The binder covers a surface built largely from loops, flanked by a helical stretch and part of a strand, on a nuclear transport factor 2 family protein from the Terrabacteria group. The patch mixes prolines and aromatic rings with scattered charges. All structures here are computed, and every binding outcome is a prediction drawn from their interfaces, not a measurement.

Target sequence: MAEVMTQDLTATVDAYFAMWNEEDTTKRAQHIEEAWADNGRYVDPARDAEGHAALNDTVSAARPHFPGHTVRRTSAIDSHHDQLRFAWQVVGPDGSVPVAGIDVGVLAPDGRLQRITGFFGELAQEGAA

Starting binder sequence: NAERERRRRRYREDVALLPKLQRLLRRARRSGDEEEAEGLERVIKRVQETIRRDEEAMRREAQ

This is the structural model for those sequences.
């Protein structure tokens, strides 16, 4: 039986978080390789990066705004078929959480991420001003 | 070159990010979430400074 290395969803999502939390661009590239399909695409309100080099660059651009902060998963990974979602926080060294949100994603056939779409903040209630 | 391209990407991303962070800050203030608001204020200040530095660098590149 062939080994199935790409079905460990937790390991894939952990590598995705390691991408955000790694300052060294060379080590970050290793996390990106583990987490992302070659043409994987990350989109959020400010970012749209496709491919491993663009992913690395977008993280380099973001990290200086959050010195000493850690991005952590704050929920279980909810998944079905090739779809996944989870919550996260950006946590400062003082415990503050300036940004939190959810990611929704799609897995590639090999179990790496094909797409992550990020949303910031809580969903607004209907009719909220 | 690649460094200039990375700077322009960062600039575009930061400019797009700022209004979203400002909206989050207004929500935090309305909700009375003072620690969240203070954290957002610091992040916004850093984004604004990075935008300013990138604009200056791009002006110098245009000479």
């Amino acid at each position: 039986m062939a080994e199935v290395m790409t079905q460990d969803l937790t390991a894939t999502v952990d590598a995705y978080f390691a991408m955000w939390n790694e300052e060294d661009t060379t080590k970050r590239a290793q996390h990106i390789e583990e987490a992302w399909a070659d043409n994987g695409r990350y989109v959020d309100p400010a970012r749209d990066a496709e491919g491993h080099a663009a992913l690395n660059d977008t993280v380099s651009a973001a990290r200086p705004h959050f010195p000493g902060h850690t991005v952590r998963r704050t929920s279980a990974i909810d998944s079905h078929h090739d779809q996944l979602r989870f919550a996260w926080q950006v946590v400062g060294p003082d415990g503050s959480v300036p940004v939190a949100g959810i990611d929704v994603g799609v897995l590639a056939p090999d179990g790496r991420l094909q797409r992550i779409t990020g949303f910031f903040g809580e969903l607004a209630q209907e009719g909220a001003a | 070159n690649a460094e200039r391209e990375r700077r322009r990407r960062r600039y575009r991303e930061d400019v797009a990010l700022l209004p979203k962070l400002q909206r989050l800050l207004r929500r935090a203030r309305r909700s009375g979430d003072e620690e969240e608001a203070e954290g957002l204020e610091r992040v916004i200040k850093r984004v604004q400074e990075t935008i300013r530095r990138d604009e200056e660098a791009m002006r110098r590149e245009a000479q």

The 63-residue minibinder presents two helices. The first runs past target Asp57, Arg47, Ala46 and Phe120 to Glu122, and the second lies against target His65, Phe66 and Pro98. Each mutant is made from, and compared with, the best design so far, initially this starting sequence. Mutated residues always belong to the binder.

The first mutant changes Arg9 to His and Ala16 to Tyr. Arg9 grazes the target around Asp48 and Asp57, while Ala16 rests on target Ala46. For this binder, the pair is predicted to hinder binding greatly. His9 brushes only target Asp48 and Thr58, and Tyr16 stays on Ala46. Lost charge near the aspartates or excess bulk at position 16 may be responsible.

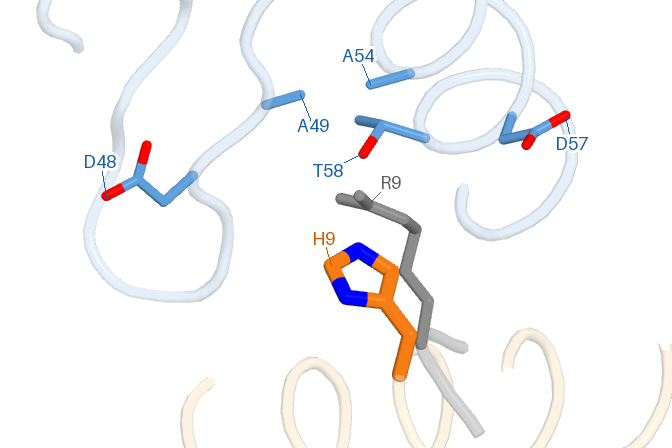
Arg9 to His near target Asp48, Asp57 and Thr58, with the old side chain gray, the new one orange and target residues blue. Here and below, any dashes link polar atoms that lie close in one sampled model; the text goes by what most predictions agree on, which may be fewer bonds.

The next changes Arg6 to Lys and Arg46 to Trp. Arg6 lies against target Asp57; Arg46 hydrogen-bonds to the backbone of target His65 and touches His65 and Pro67. With these mutations, predicted binding goes down sharply. No reliable pose emerges, though rigid tryptophan may be poorly shaped to reach that backbone.

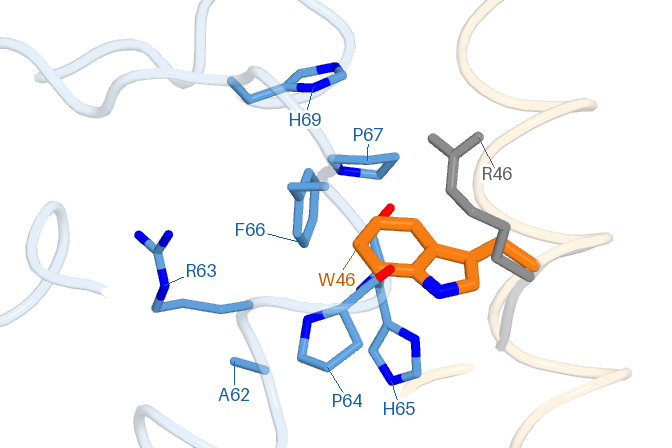
Arg46 to Trp, overlaid on the earlier pose, beside target His65 and Pro67.

Leu17 to Tyr is paired with Arg27 to Ser. Leu17 sits on target Ala46 and Phe120, and Arg27 hydrogen-bonds to the target's Glu122 backbone. Modelled binding worsens greatly. Tyr17 keeps its neighbors and adds a hydrogen bond to target Arg47, but Ser27 makes no lasting contact and binder Asp14 no longer packs against target His65. Serine is probably too short to reach Glu122.

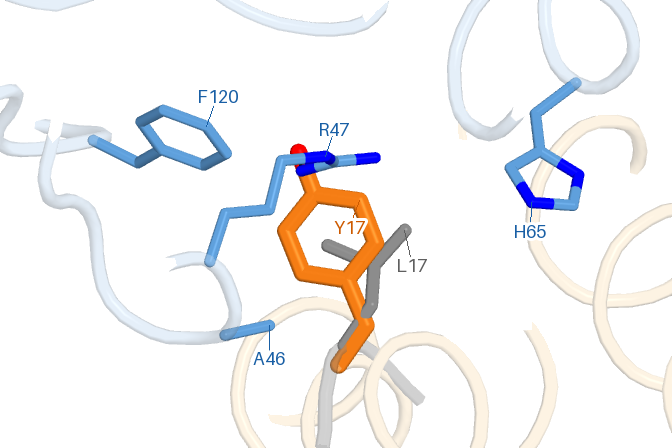
Leu17 to Tyr among target Ala46, Arg47 and Phe120.

Arg9 to Thr and Leu24 to Lys alter a peripheral arginine and a leucine resting on target Phe120. Predicted binding deteriorates steeply against the best design so far. The binder's placement becomes uncertain; charged lysine is plausibly a poor substitute for leucine against this nonpolar ring.

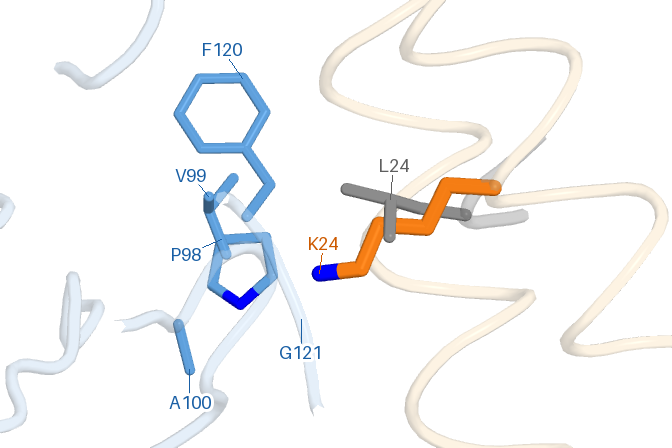
Leu24 to Lys near target Val99 and Phe120.

Another mutant combines Arg9 to Tyr with Thr50 to Asn, where the threonine contacts target His65. Applied to this binder, the pair is predicted to be highly detrimental. Without a dependable pose the cause is unclear, although positive charge near the target's aspartates is again removed.

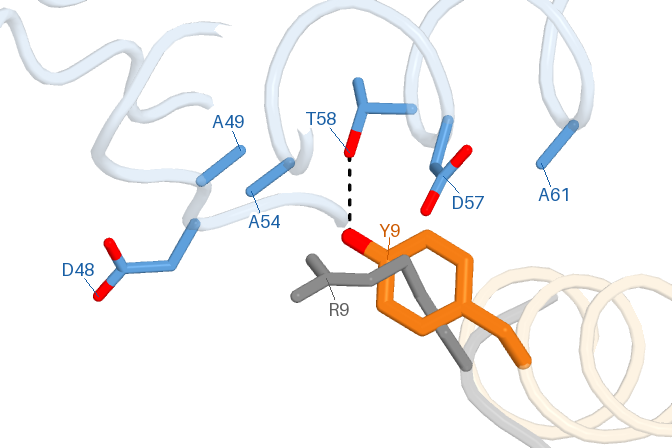
Arg9 to Tyr near target Asp48, Asp57 and Thr58.

Arg9 to Lys accompanies Val47 to Tyr, which replaces a valine lying against target His65. In predicted binding, this variant is severely impaired. Lys9 remains peripheral, while Tyr47 touches target His65 and Phe66 and hydrogen-bonds to target Arg47. Binder Leu17 gains target Pro45, but binder Glu13 loses its hydrogen bond to target Thr58, and Asp14 its packing on His65. The large ring may disturb neighboring contacts, and keeping the charge at position 9 is not enough.

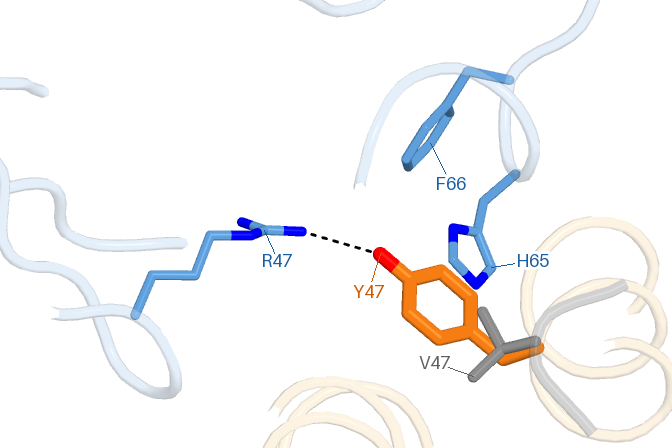
Val47 to Tyr beside target Arg47, His65 and Phe66.

Leu21 to Glu and Leu24 to Phe replace leucines that respectively skim target Val99 and rest on target Phe120. Together they are predicted to hinder binding badly. The model finds no settled pose. A carboxylate beside valine could be costly, as could a rigid ring in leucine's place.

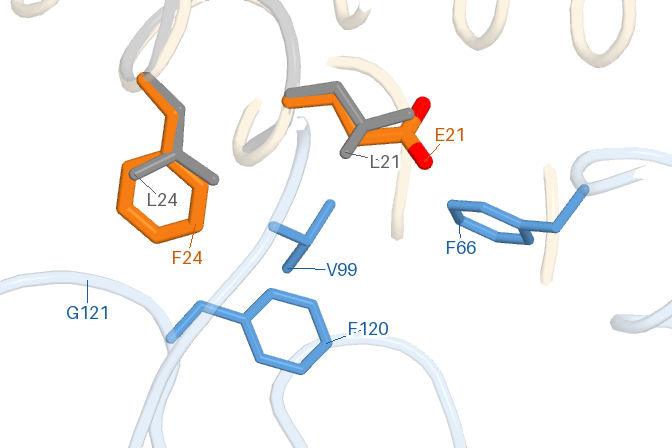
Leu21 to Glu and Leu24 to Phe, overlaid on the earlier pose, near target Val99 and Phe120.

Glu13 to Lys is combined with Arg27 to Lys. Glu13 touches target Arg47 and hydrogen-bonds to target Thr58, while Arg27 reaches the Glu122 backbone. When both are made, computed binding goes far down. The pose is unresolved, but Lys13 would probably repel Arg47, and Lys27 lacks arginine's broad hydrogen-bonding group.

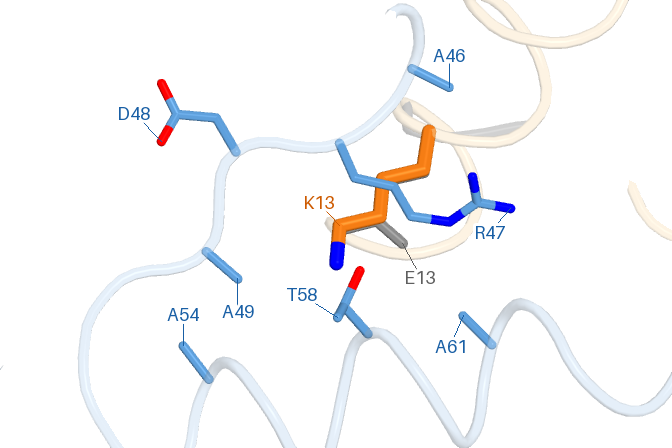
Glu13 to Lys, overlaid on the earlier pose, near target Arg47 and Thr58.

Arg6 to Asn and Arg46 to Asn shorten the side chains on target Asp57 and on target His65 and Pro67. Predicted binding worsens substantially. Asn6 still touches Asp57, and Asn46 retains both His65 interactions but not Pro67. Binder Arg42 gains a hydrogen bond to target Ser96, while the binder loses its Thr58 bond, Asp14's packing on His65 and Ala16's on Ala46. Removing charge beside Asp57 may loosen the first helix.

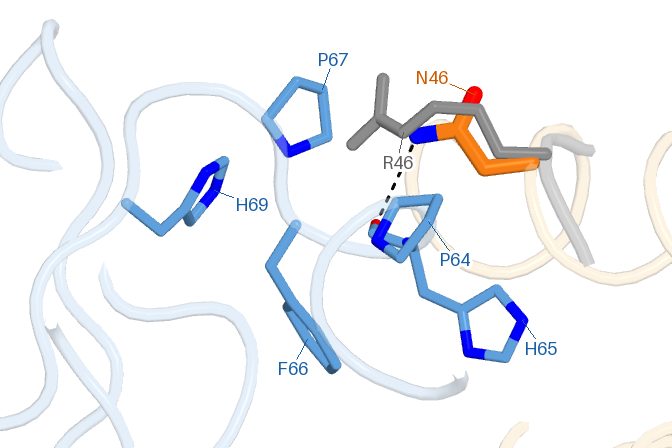
Arg46 to Asn beside target His65 and Pro67.

Glu13 to Asp is tested with Arg46 to Asn, changing the residue on target Arg47 and Thr58 and the one on target His65 and Pro67. Modelled binding improves, and this becomes the best design so far, with both mutations carried forward. Asp13 touches Arg47 without bonding to Thr58, and Asn46 keeps the His65 backbone bond. Binder Asp14 and Thr50 stop packing against His65, and Lys20 leaves target Phe120, so the contacts do not explain the gain. Since Asn46 also appears in the preceding mutant, its partner mutation evidently matters.

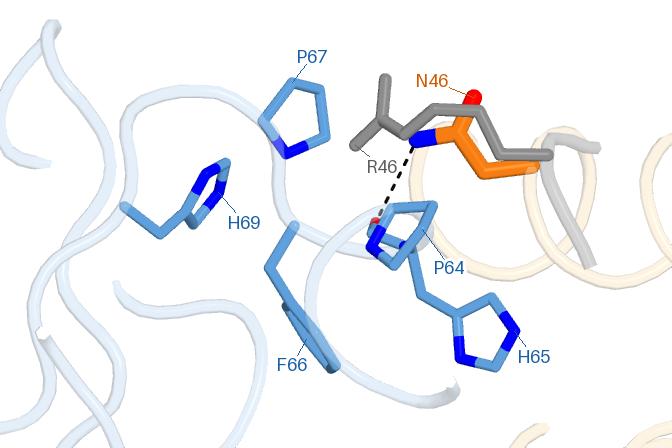
Arg46 to Asn near target Pro64, His65 and Phe66.

On this background, Arg27 to Gln and Val47 to Ala alter contacts with the target's Glu122 backbone and His65, respectively. The combination is predicted to be strongly detrimental to binding. No trustworthy pose results; both side chains shrink and may fall short of their partners.

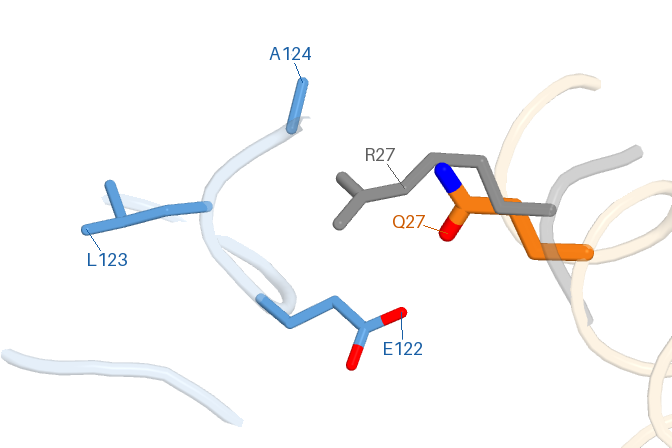
Arg27 to Gln near target Glu122 and Leu123.

Asp13 to Glu restores the original residue against target Arg47, alongside Leu24 to Tyr at target Phe120. The variant's predicted binding is heavily impaired. Glu13 and binder Asp14 form salt bridges with Arg47, Tyr24 stays on Phe120, and binder Lys20 hydrogen-bonds to the target's Pro45 backbone. However, binder Ala16, Leu17 and Arg27 lose Ala46, Phe120 and Glu122, respectively. The first helix seems to shift, at a cost the new polar contacts do not repay.

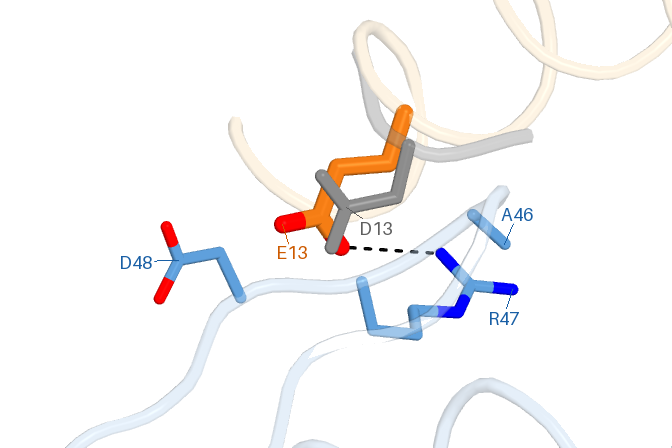
Asp13 to Glu beside target Ala46, Arg47 and Asp48.

Lys20 to Asp and Leu24 to Pro replace residues resting on target Pro45 and Phe120, respectively. These are predicted to hinder binding. Asp20 touches both target residues, but Pro24 has no stable contact and binder Arg27 loses its Glu122 bond. Proline, lacking a backbone hydrogen-bond donor, probably distorts the helix.

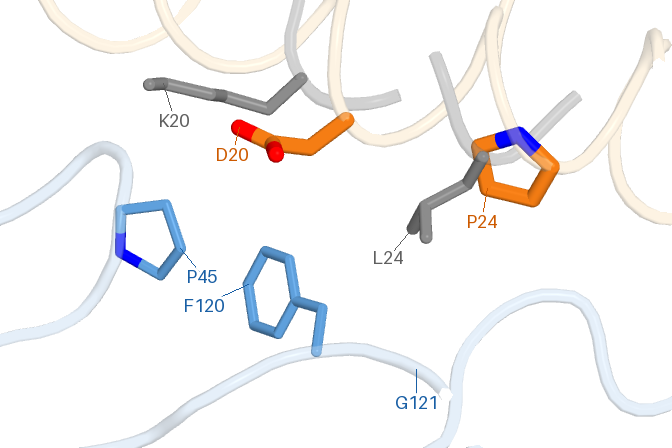
Lys20 to Asp and Leu24 to Pro near target Pro45 and Phe120.

Arg27 to Glu comes with Val43 to Ile. Arg27 bonds to the Glu122 backbone, and Val43 nestles against target Phe66 and Pro98. With this pair, expected binding goes down markedly. The pose is too uncertain to interpret, though Glu27 could repel target Glu122 and isoleucine could crowd its site.

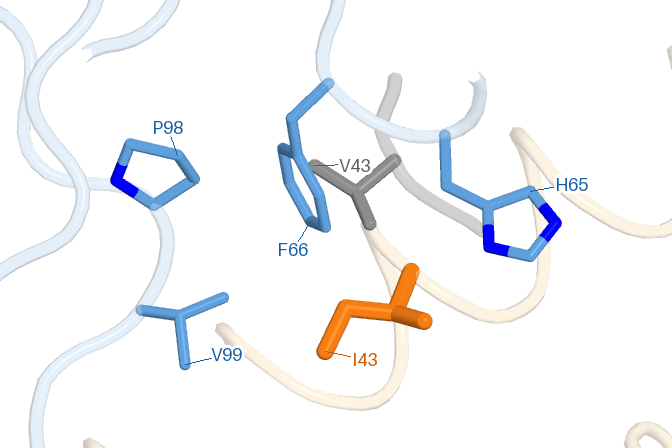
Val43 to Ile beside target Phe66 and Pro98.

Arg27 to Ile, at the same Glu122 contact, is paired with Gly39 to Ala, where glycine only skirts target Pro98. Predicted binding worsens greatly. The binder adopts a different pose, with Ile27 making no consistent contact and Ala39 grazing target Pro98, Val99 and Phe120. Isoleucine's side chain cannot hydrogen-bond, so an anchor is probably lost.

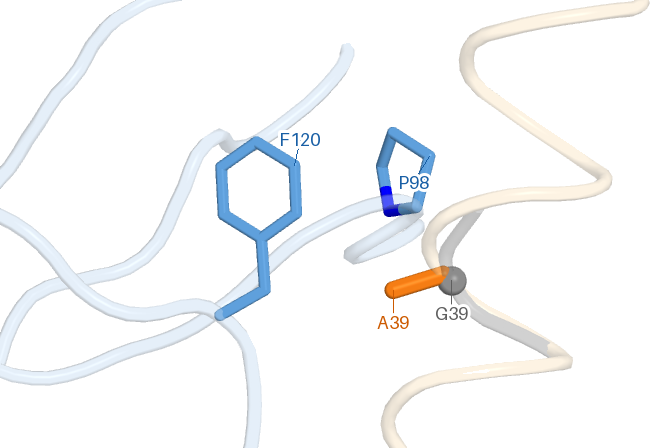
Gly39 to Ala near target Pro98 and Phe120, with the old binder overlaid on the new pose.

Glu36 to Lys and Gly39 to Ala change residues that lightly touch target Pro98 and, for Glu36, Val97. Computed binding improves over the best design so far, and both mutations are kept. Lys36 remains marginal, whereas Ala39 now packs against Pro98. Its methyl group may fill a gap and stabilize the helix, but the charge reversal could also contribute.

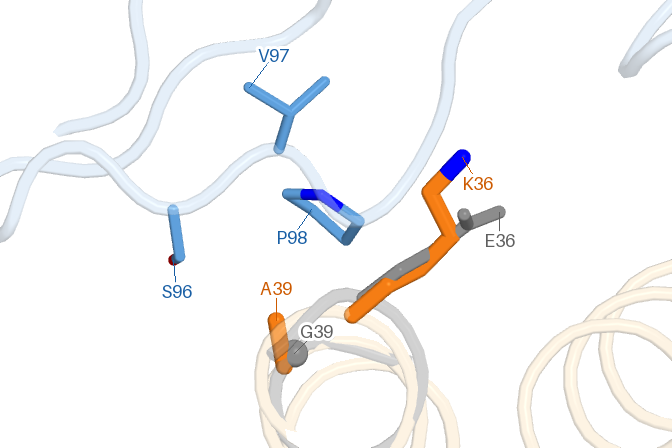
Glu36 to Lys and Gly39 to Ala beside target Ser96, Val97 and Pro98.

The best design overall carries Glu13 to Asp, Glu36 to Lys, Gly39 to Ala and Arg46 to Asn. Its interface is confidently modelled, and its predicted binding is far better than that of the starting design.

Final binder sequence: NAERERRRRRYRDDVALLPKLQRLLRRARRSGDEEKAEALERVIKNVQETIRRDEEAMRREAQ

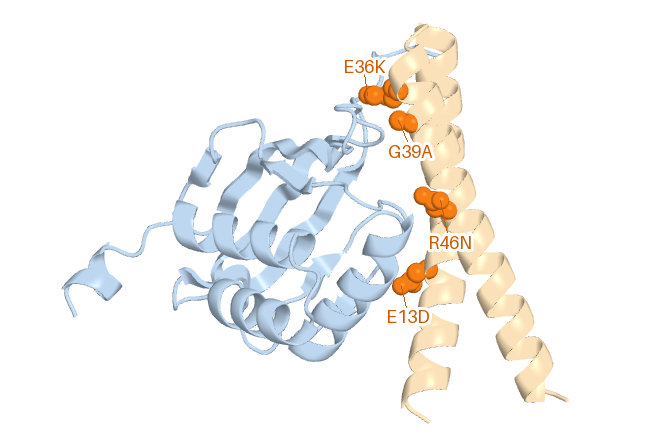
The final complex, with the target pale blue, the binder pale orange and side chains that differ from the start as orange spheres.

Because all mutations come in pairs, individual preferences remain inferences. On the binder's first helix, the predictions favor arginine at positions 6 and 9 near target Asp57, acidic Asp13 beside target Arg47, and Asp14 bonded to target His65. They favor small Ala16 on target Ala46, aliphatic Leu17 and Leu24 on target Phe120, and Arg27 reaching the target's Glu122 backbone. Every mutant replacing Arg9, Leu24 or Arg27 is predicted to bind worse.

On the second helix, they favor compact nonpolar residues, with binder Ala39, Leu40 and Val43 around target Pro98 and Val47 on target His65. Binder Arg42 supplies a salt bridge to target Asp94, and Asn46 a hydrogen bond to the His65 backbone. The predictions argue against aromatic substitutions at these interface positions, proline within the first helix, like charges facing target Arg47 or Glu122, and new polar bonds gained at the expense of existing packing.